Client: The site centers on a phenylalanine projecting from a helix of the target, a bacterial antitoxin Xre/MbcA/ParS-like toxin-binding domain-containing protein.

The target sequence is: MINNAISDSLINNFLGLFTDTGEVKIEETRNFLSLSKVELASAFGLSQDQIREERMAAKTKERFAELATALEYVAETFDGDKTKTSFWLNTPNPNFGGATPKSLIIKGRYQKLLKFILAAKQGY

The starting nanobody is: QVQLQESGGGLVQPGGSLRLSCAASGDVFSIGVIGWYRQSPGKQRELVATIWDDGSTNHVYSVKGRFTISRENAKNAWYLQMNSLKPEDTGVYYCHAVLKDGRESWGQGTQVTVSS

The predicted pose of the binder on its target:
Amino acid sequence: MINNAISDSLINNFLGLFTDTGEVKIEETRNFLSLSKVELASAFGLSQDQIREERMAAKTKERFAELATALEYVAETFDGDKTKTSFWLNTPNPNFGGATPKSLIIKGRYQKLLKFILAAKQGY
Amino acid sequence: QVQLQESGGGLVQPGGSLRLSCAASGDVFSIGVIGWYRQSPGKQRELVATIWDDGSTNHVYSVKGRFTISRENAKNAWYLQMNSLKPEDTGVYYCHAVLKDGRESWGQGTQVTVSS
Repeated sequence: MINNAISDSLINNFLGLFTDTGEVKIEETRNFLSLSKVELASAFGLSQDQIREERMAAKTKERFAELATALEYVAETFDGDKTKTSFWLNTPNPNFGGATPKSLIIKGRYQKLLKFILAAKQGY
Repeated sequence: QVQLQESGGGLVQPGGSLRLSCAASGDVFSIGVIGWYRQSPGKQRELVATIWDDGSTNHVYSVKGRFTISRENAKNAWYLQMNSLKPEDTGVYYCHAVLKDGRESWGQGTQVTVSS
């Protein structure tokens, strides 16, 4: 369900998480989130070898693109302001039972974040 | 990179005051916002107050009027003045920095205990 919404959406690339041809920049995404390679791999249930670009499965690339899309949509809410975007990600949120949006990502639940942001952008 | 060091925690009686300090080193000119968070045992970390690089501040409702966040530019330091302390203010207080490029850093925390 979330995959179809992502494929149809325009993104502004405010955080620079995508190339000009629409491919996700995994290292840029990791750096923006202030995560180590170990932490990022763990969040996706993967080994570090599985997140290396030359070994990455197409489904895994798609999951990283979904995460990056969610982050770009959050940035769009803040008119591209990286400080406000990152601050929001680290702020406890009642819509997530008091958990931070970043904690959802670390726990491998980035799709919940994406669903929330897509609903908010559509006014639902 | 920015490194943060908290200090000023301790044991205090209800109604008392403490002043927490957050000293920053490294790329301090890239800091866009400083926040104070607190965490009680077994609970999630919660925001207490923020101060942005333009000087604007925000305090959560439960501490408004009792706590004041401030900065001292000459020392690259930020403070949380805590007055009229209550037992429910007990917890580990963390300084948090978000840089202008969106990267973030946490201090190691300082314990505040409010009890009789």

How do they meet?

Consultant: That phenylalanine, target F87, is surrounded by binder L47, T50, W52 and V98, numbered sequentially rather than by an antibody scheme. The CDR3 backbone hydrogen-bonds to target T83, S86 and S34. All the structures and binding effects we discuss are computed, and none is measured.

Client: What does the first step, G32T in the binder's CDR1, do?

Consultant: Predicted affinity decreases sharply. Binder G32 only grazes target T83, and with threonine the complex cannot be placed reliably. The loop may need glycine's small size or backbone freedom.

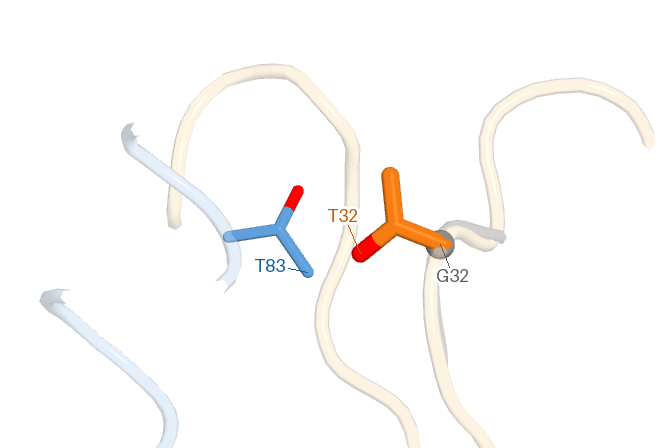
G32T is overlaid on the parent pose near target T83, with the old side chain gray, the new one orange and the target blue. Dashes in these pictures mark polar contacts in a single prediction; the text goes by what most predictions agree on, which may be fewer bonds.

Client: And T50I, in CDR2?

Consultant: It is computed to be strongly unfavorable. Binder T50 rests against target F87, whereas the isoleucine variant has no dependable pose. A hydrophobic group usually suits an aromatic ring, but there may be too little room here.

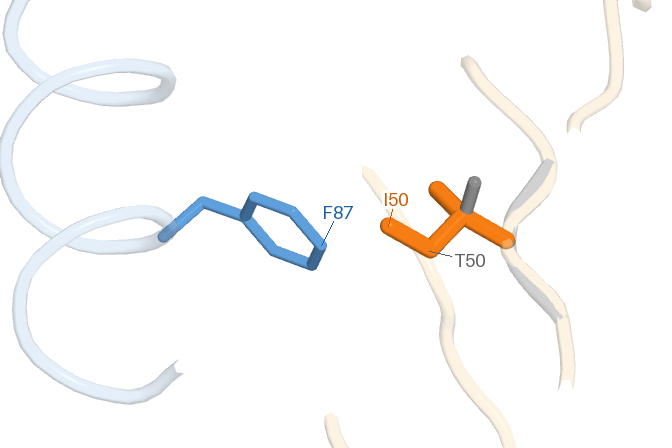
T50I is overlaid on the parent pose beside target F87.

Client: What about R103G in CDR3?

Consultant: Computed binding goes far down. The arginine that lies against target N31 is gone, and the docking becomes uncertain. Glycine may also loosen the loop.

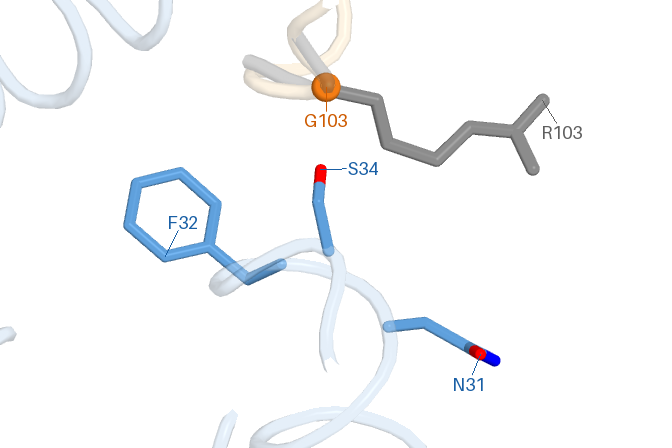
R103G appears in the parent pose with target N31, F32 and S34.

Client: How does K100P, in the same loop, fare?

Consultant: It is far inferior by the score, with no trustworthy pose. Binder K100 hardly meets target K82 and T83, so the likelier cause is proline constraining the backbone beside binder L99, which hydrogen-bonds to target T83.

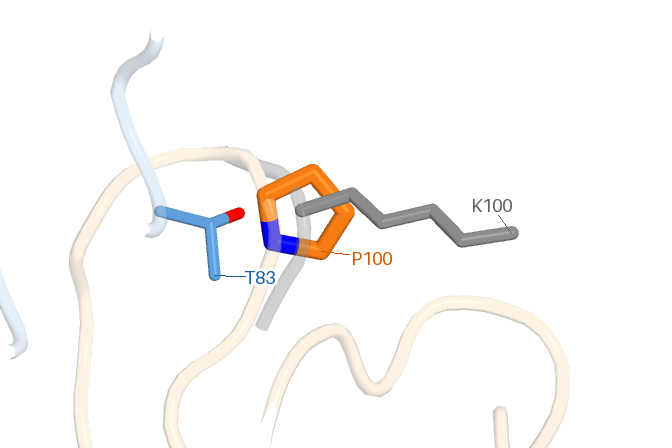
K100P is shown with target T83.

Client: And G102E, two residues along?

Consultant: Predicted affinity decreases greatly. The backbone of binder G102 hydrogen-bonds to target S86, and glutamate leaves the binding mode unresolved. Such a close approach may leave no space for a side chain.

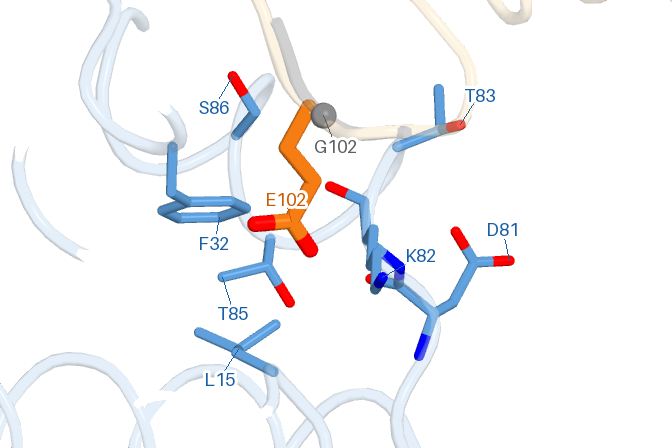
G102E is set in the parent pose among target residues including F32, K82 and S86.

Client: What does T50M do?

Consultant: Computed binding goes down, though less steeply than with isoleucine. No reliable arrangement replaces threonine's contact with target F87. Methionine is flexible, but probably still too large.

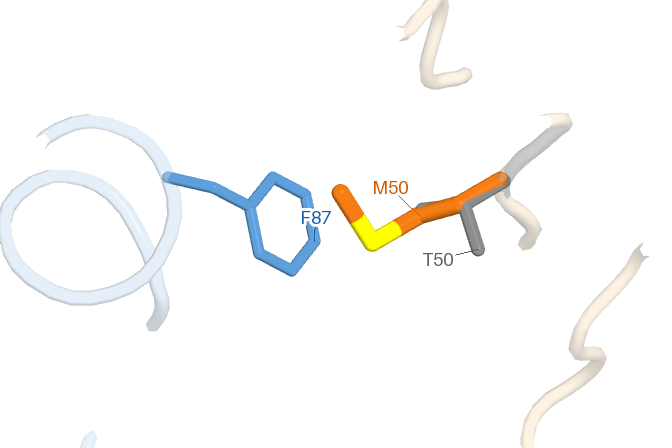
T50M is overlaid on the parent pose next to target F87.

Client: And T50G?

Consultant: Predicted affinity increases, and T50G enters the parent sequence. Position 50 loses its contact with target F87, but binder V33 now meets that ring, and binder E104 gains a hydrogen bond to target N90. Removing bulk may let the ring settle closer to its other neighbors.

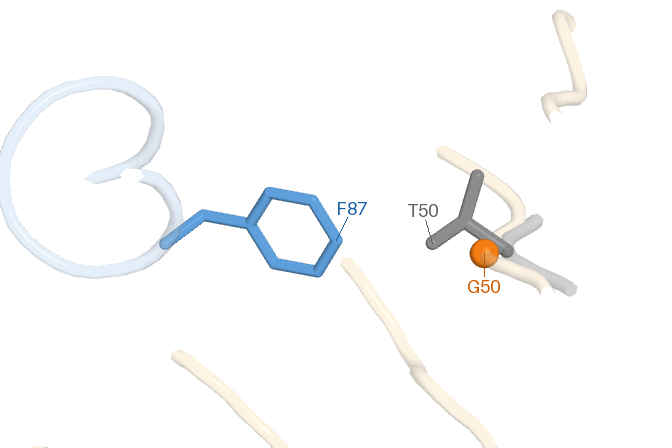
T50G is shown with target F87.

Client: On that parent sequence, what comes of D101E in CDR3?

Consultant: The mutation is computed to be highly unfavorable. Either acid only brushes target F32 and K82, and binder K100 even gains a backbone hydrogen bond to target T83. The contacts do not explain the drop.

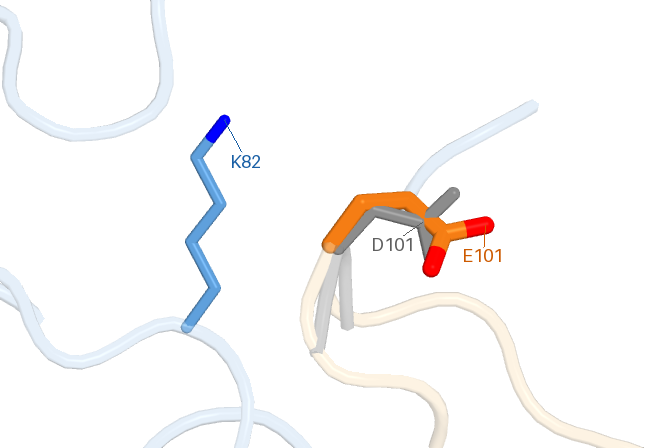
D101E is shown near target K82.

Client: How about G102N next door?

Consultant: Computed binding goes down steeply. Where glycine offers a backbone hydrogen bond to target S86, asparagine yields no credible pose. A neutral residue suffers as glutamate does, which points to size or backbone shape more than charge.

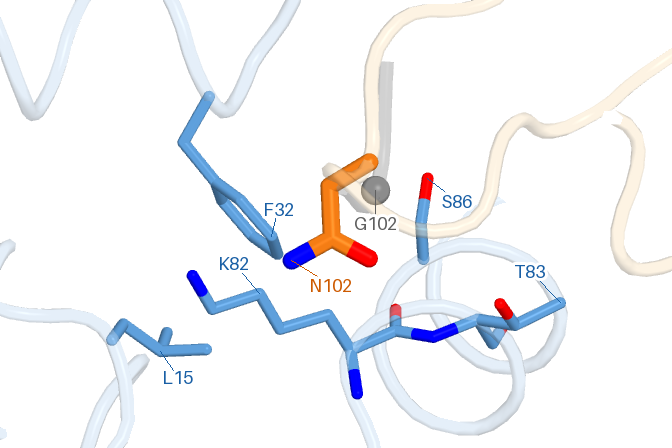
G102N appears in the parent pose with target residues including F32, T83 and S86.

Client: What if the charge at 101 is reversed, with D101R?

Consultant: That is much inferior by the score. Aspartate's glancing contacts with target F32 and K82 give way to an uncertain complex. Repulsion from K82 is possible, but glutamate also does badly, so the loop may depend on aspartate's particular geometry.

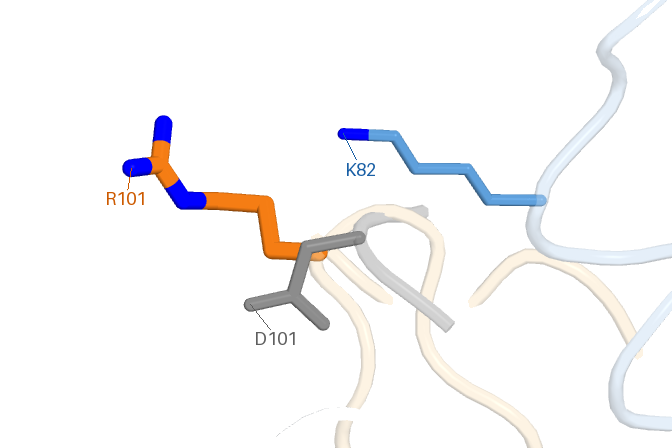
D101R is overlaid on the parent pose near target K82.

Client: What happens with E104S, further along CDR3?

Consultant: Computed binding goes up, so E104S joins T50G in the parent sequence. Serine keeps the backbone hydrogen bond to target S34, while giving up glutamate's packing there, its hydrogen bond to target N90 and its salt bridge with target K102.

In the framework, binder Y37 trades a hydrogen bond to the target N90 backbone for one to T91 and packs against P92, and binder Q44 settles against target G98. These gains may outweigh the salt bridge, since pairing charges carries a cost in displaced water.

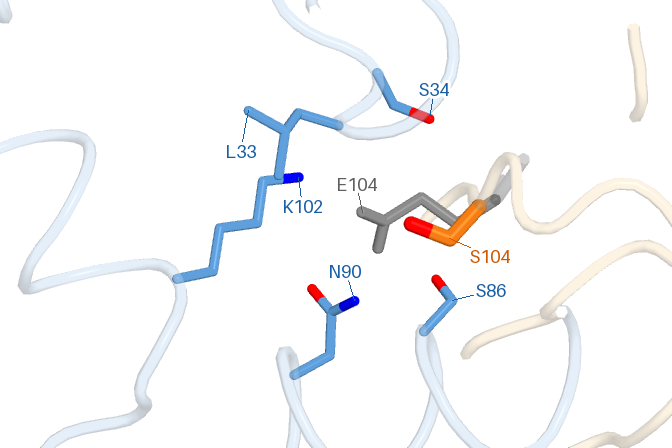
E104S is shown with target residues including S34, N90 and K102.

Client: And G50S, back in CDR2?

Consultant: It is computed to be favorable, making the parent sequence T50S+E104S relative to the start. Serine restores the contact with target F87 that glycine lacks, although binder Q44 loses its hydrogen bond to the target A99 backbone. Serine seems large enough to reach the ring without crowding it.

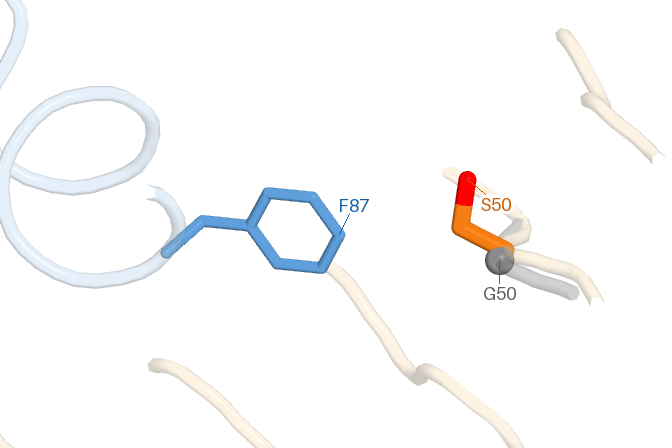
G50S is shown beside target F87.

Client: What does G32K do in CDR1?

Consultant: Predicted affinity decreases markedly. Glycine's faint contact with target T83 gives way to a poorly defined complex, as with threonine, again suggesting little tolerance for a side chain.

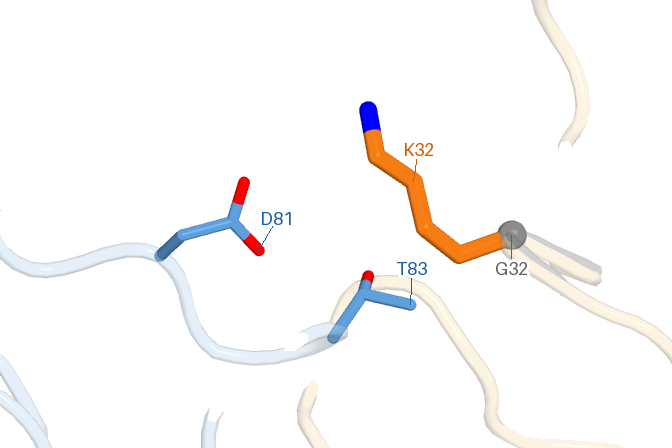
G32K is set in the parent pose near target D81 and T83.

Client: How does R103G fare in the current parent sequence?

Consultant: It is far inferior by the score here too. Packing against target N31 disappears, and glycine merely skims target S34. Binder Y37 and Q44 also come off target P92 and G98, though Q44 regains its bond to the A99 backbone. The arginine may help position the wider interface.

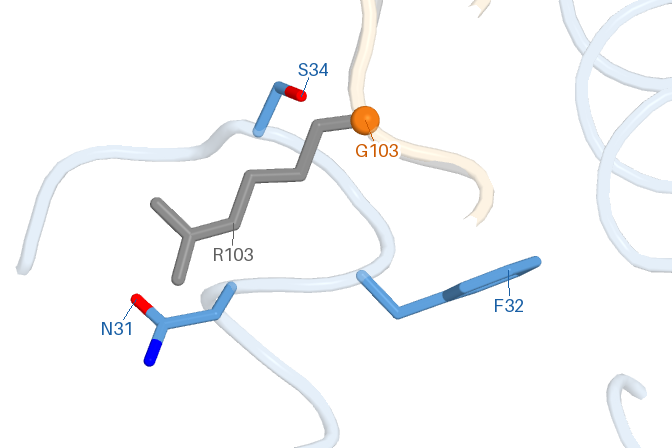
R103G is shown with target N31, F32 and S34.

Client: And G32I?

Consultant: This step is computed to be very unfavorable. The nanobody adopts another pose, with residue 32 against target K115 and L118 instead of near T83. Those new contacts probably reflect a poor fit in the original arrangement.

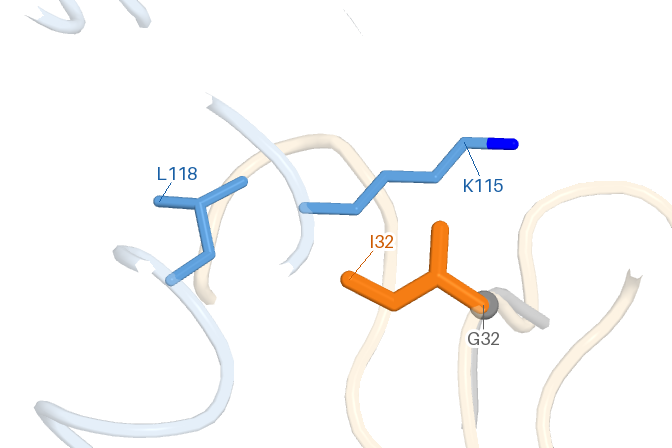
G32I is shown with target K115 and L118, with the old binder laid onto the new pose.

Client: What about S104A in CDR3?

Consultant: Computed binding goes down a long way. Alanine retains the backbone hydrogen bond to target S34, and binder Q44 recovers its bond to the target A99 backbone, so the contacts leave this unexplained. Serine's hydroxyl may suit these polar surroundings.

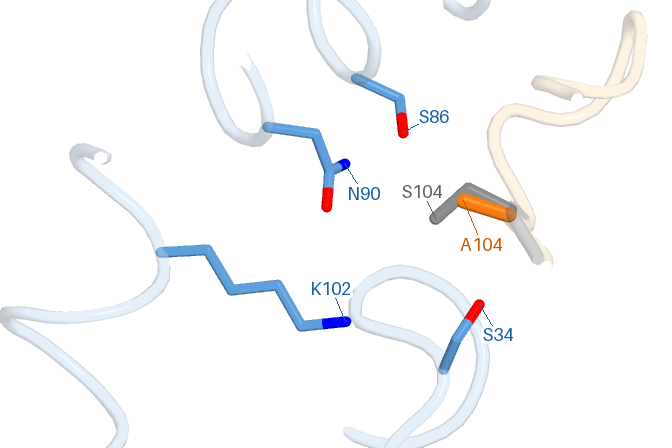
S104A is shown with target S34, S86, N90 and K102.

Client: What does V33I do in CDR1?

Consultant: It brings a large decrease in predicted affinity. Valine fits against target T83 and F87, and one extra carbon leaves no convincing pose, which suggests a tight space.

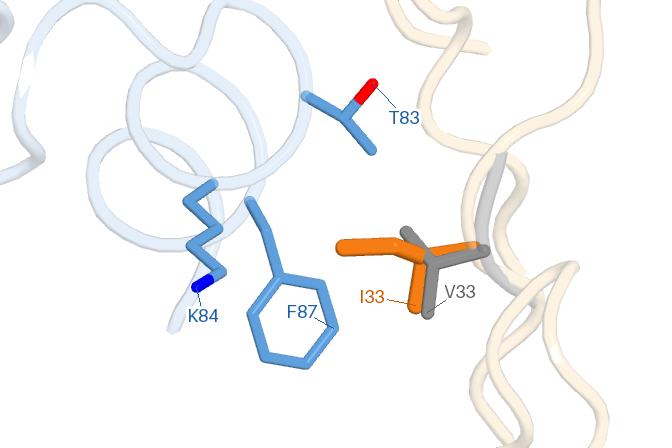
V33I is overlaid on the parent pose with target T83, K84 and F87.

Client: And an aromatic residue there, V33Y?

Consultant: By the score, it is greatly inferior. Valine's packing against target T83 and F87 again gives way to uncertain docking. Tyrosine can stack with phenylalanine, but presumably lacks the room.

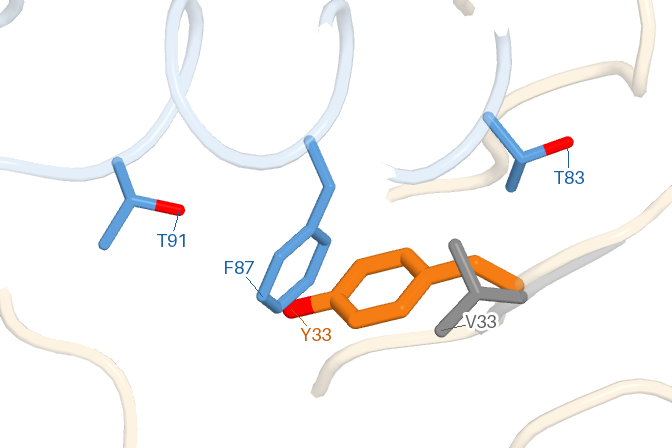
V33Y appears in the parent pose with target T83, F87 and T91.

Client: Which design comes out best overall?

Consultant: T50S+E104S, which has a confidently modelled interface and far higher predicted affinity than the start.

Its sequence is: QVQLQESGGGLVQPGGSLRLSCAASGDVFSIGVIGWYRQSPGKQRELVASIWDDGSTNHVYSVKGRFTISRENAKNAWYLQMNSLKPEDTGVYYCHAVLKDGRSSWGQGTQVTVSS

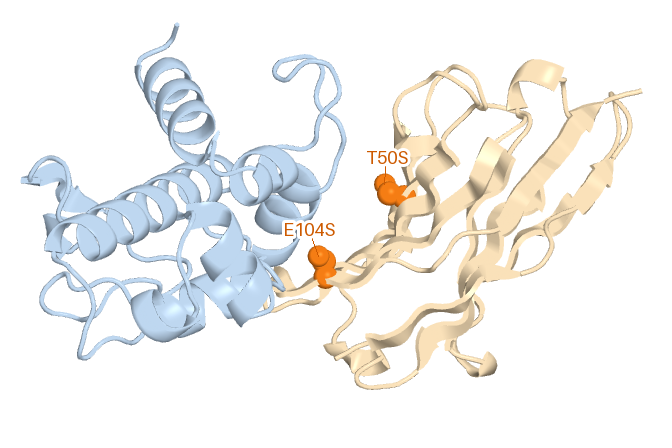
The whole final complex shows the target in pale blue and the binder in pale orange, with the T50S+E104S side chains as orange spheres.

Client: So what does this target want from a binder?

Consultant: The predictions favor a close-fitting hydrophobic cradle for target F87, built from binder V33, L47, W52 and V98 and completed by a small residue at 50, with serine the best of those tried. They favor a CDR3 whose backbone at L99, G102 and S104 hydrogen-bonds to target T83, S86 and S34, respectively, with binder R103 against target N31. Alongside, binder H96 meets target N90, Y37 meets T91 and P92, and Q44 meets G98. At binder position 104, small, polar serine is preferred to both glutamate and alanine.

They disfavor extra bulk at binder positions 33 and 50, side chains in place of G32 or G102, proline at 100, glutamate or arginine at 101, and glycine at 103. Several of those positions scarcely contact the target, so preserving loop shape appears to matter alongside the contacts themselves.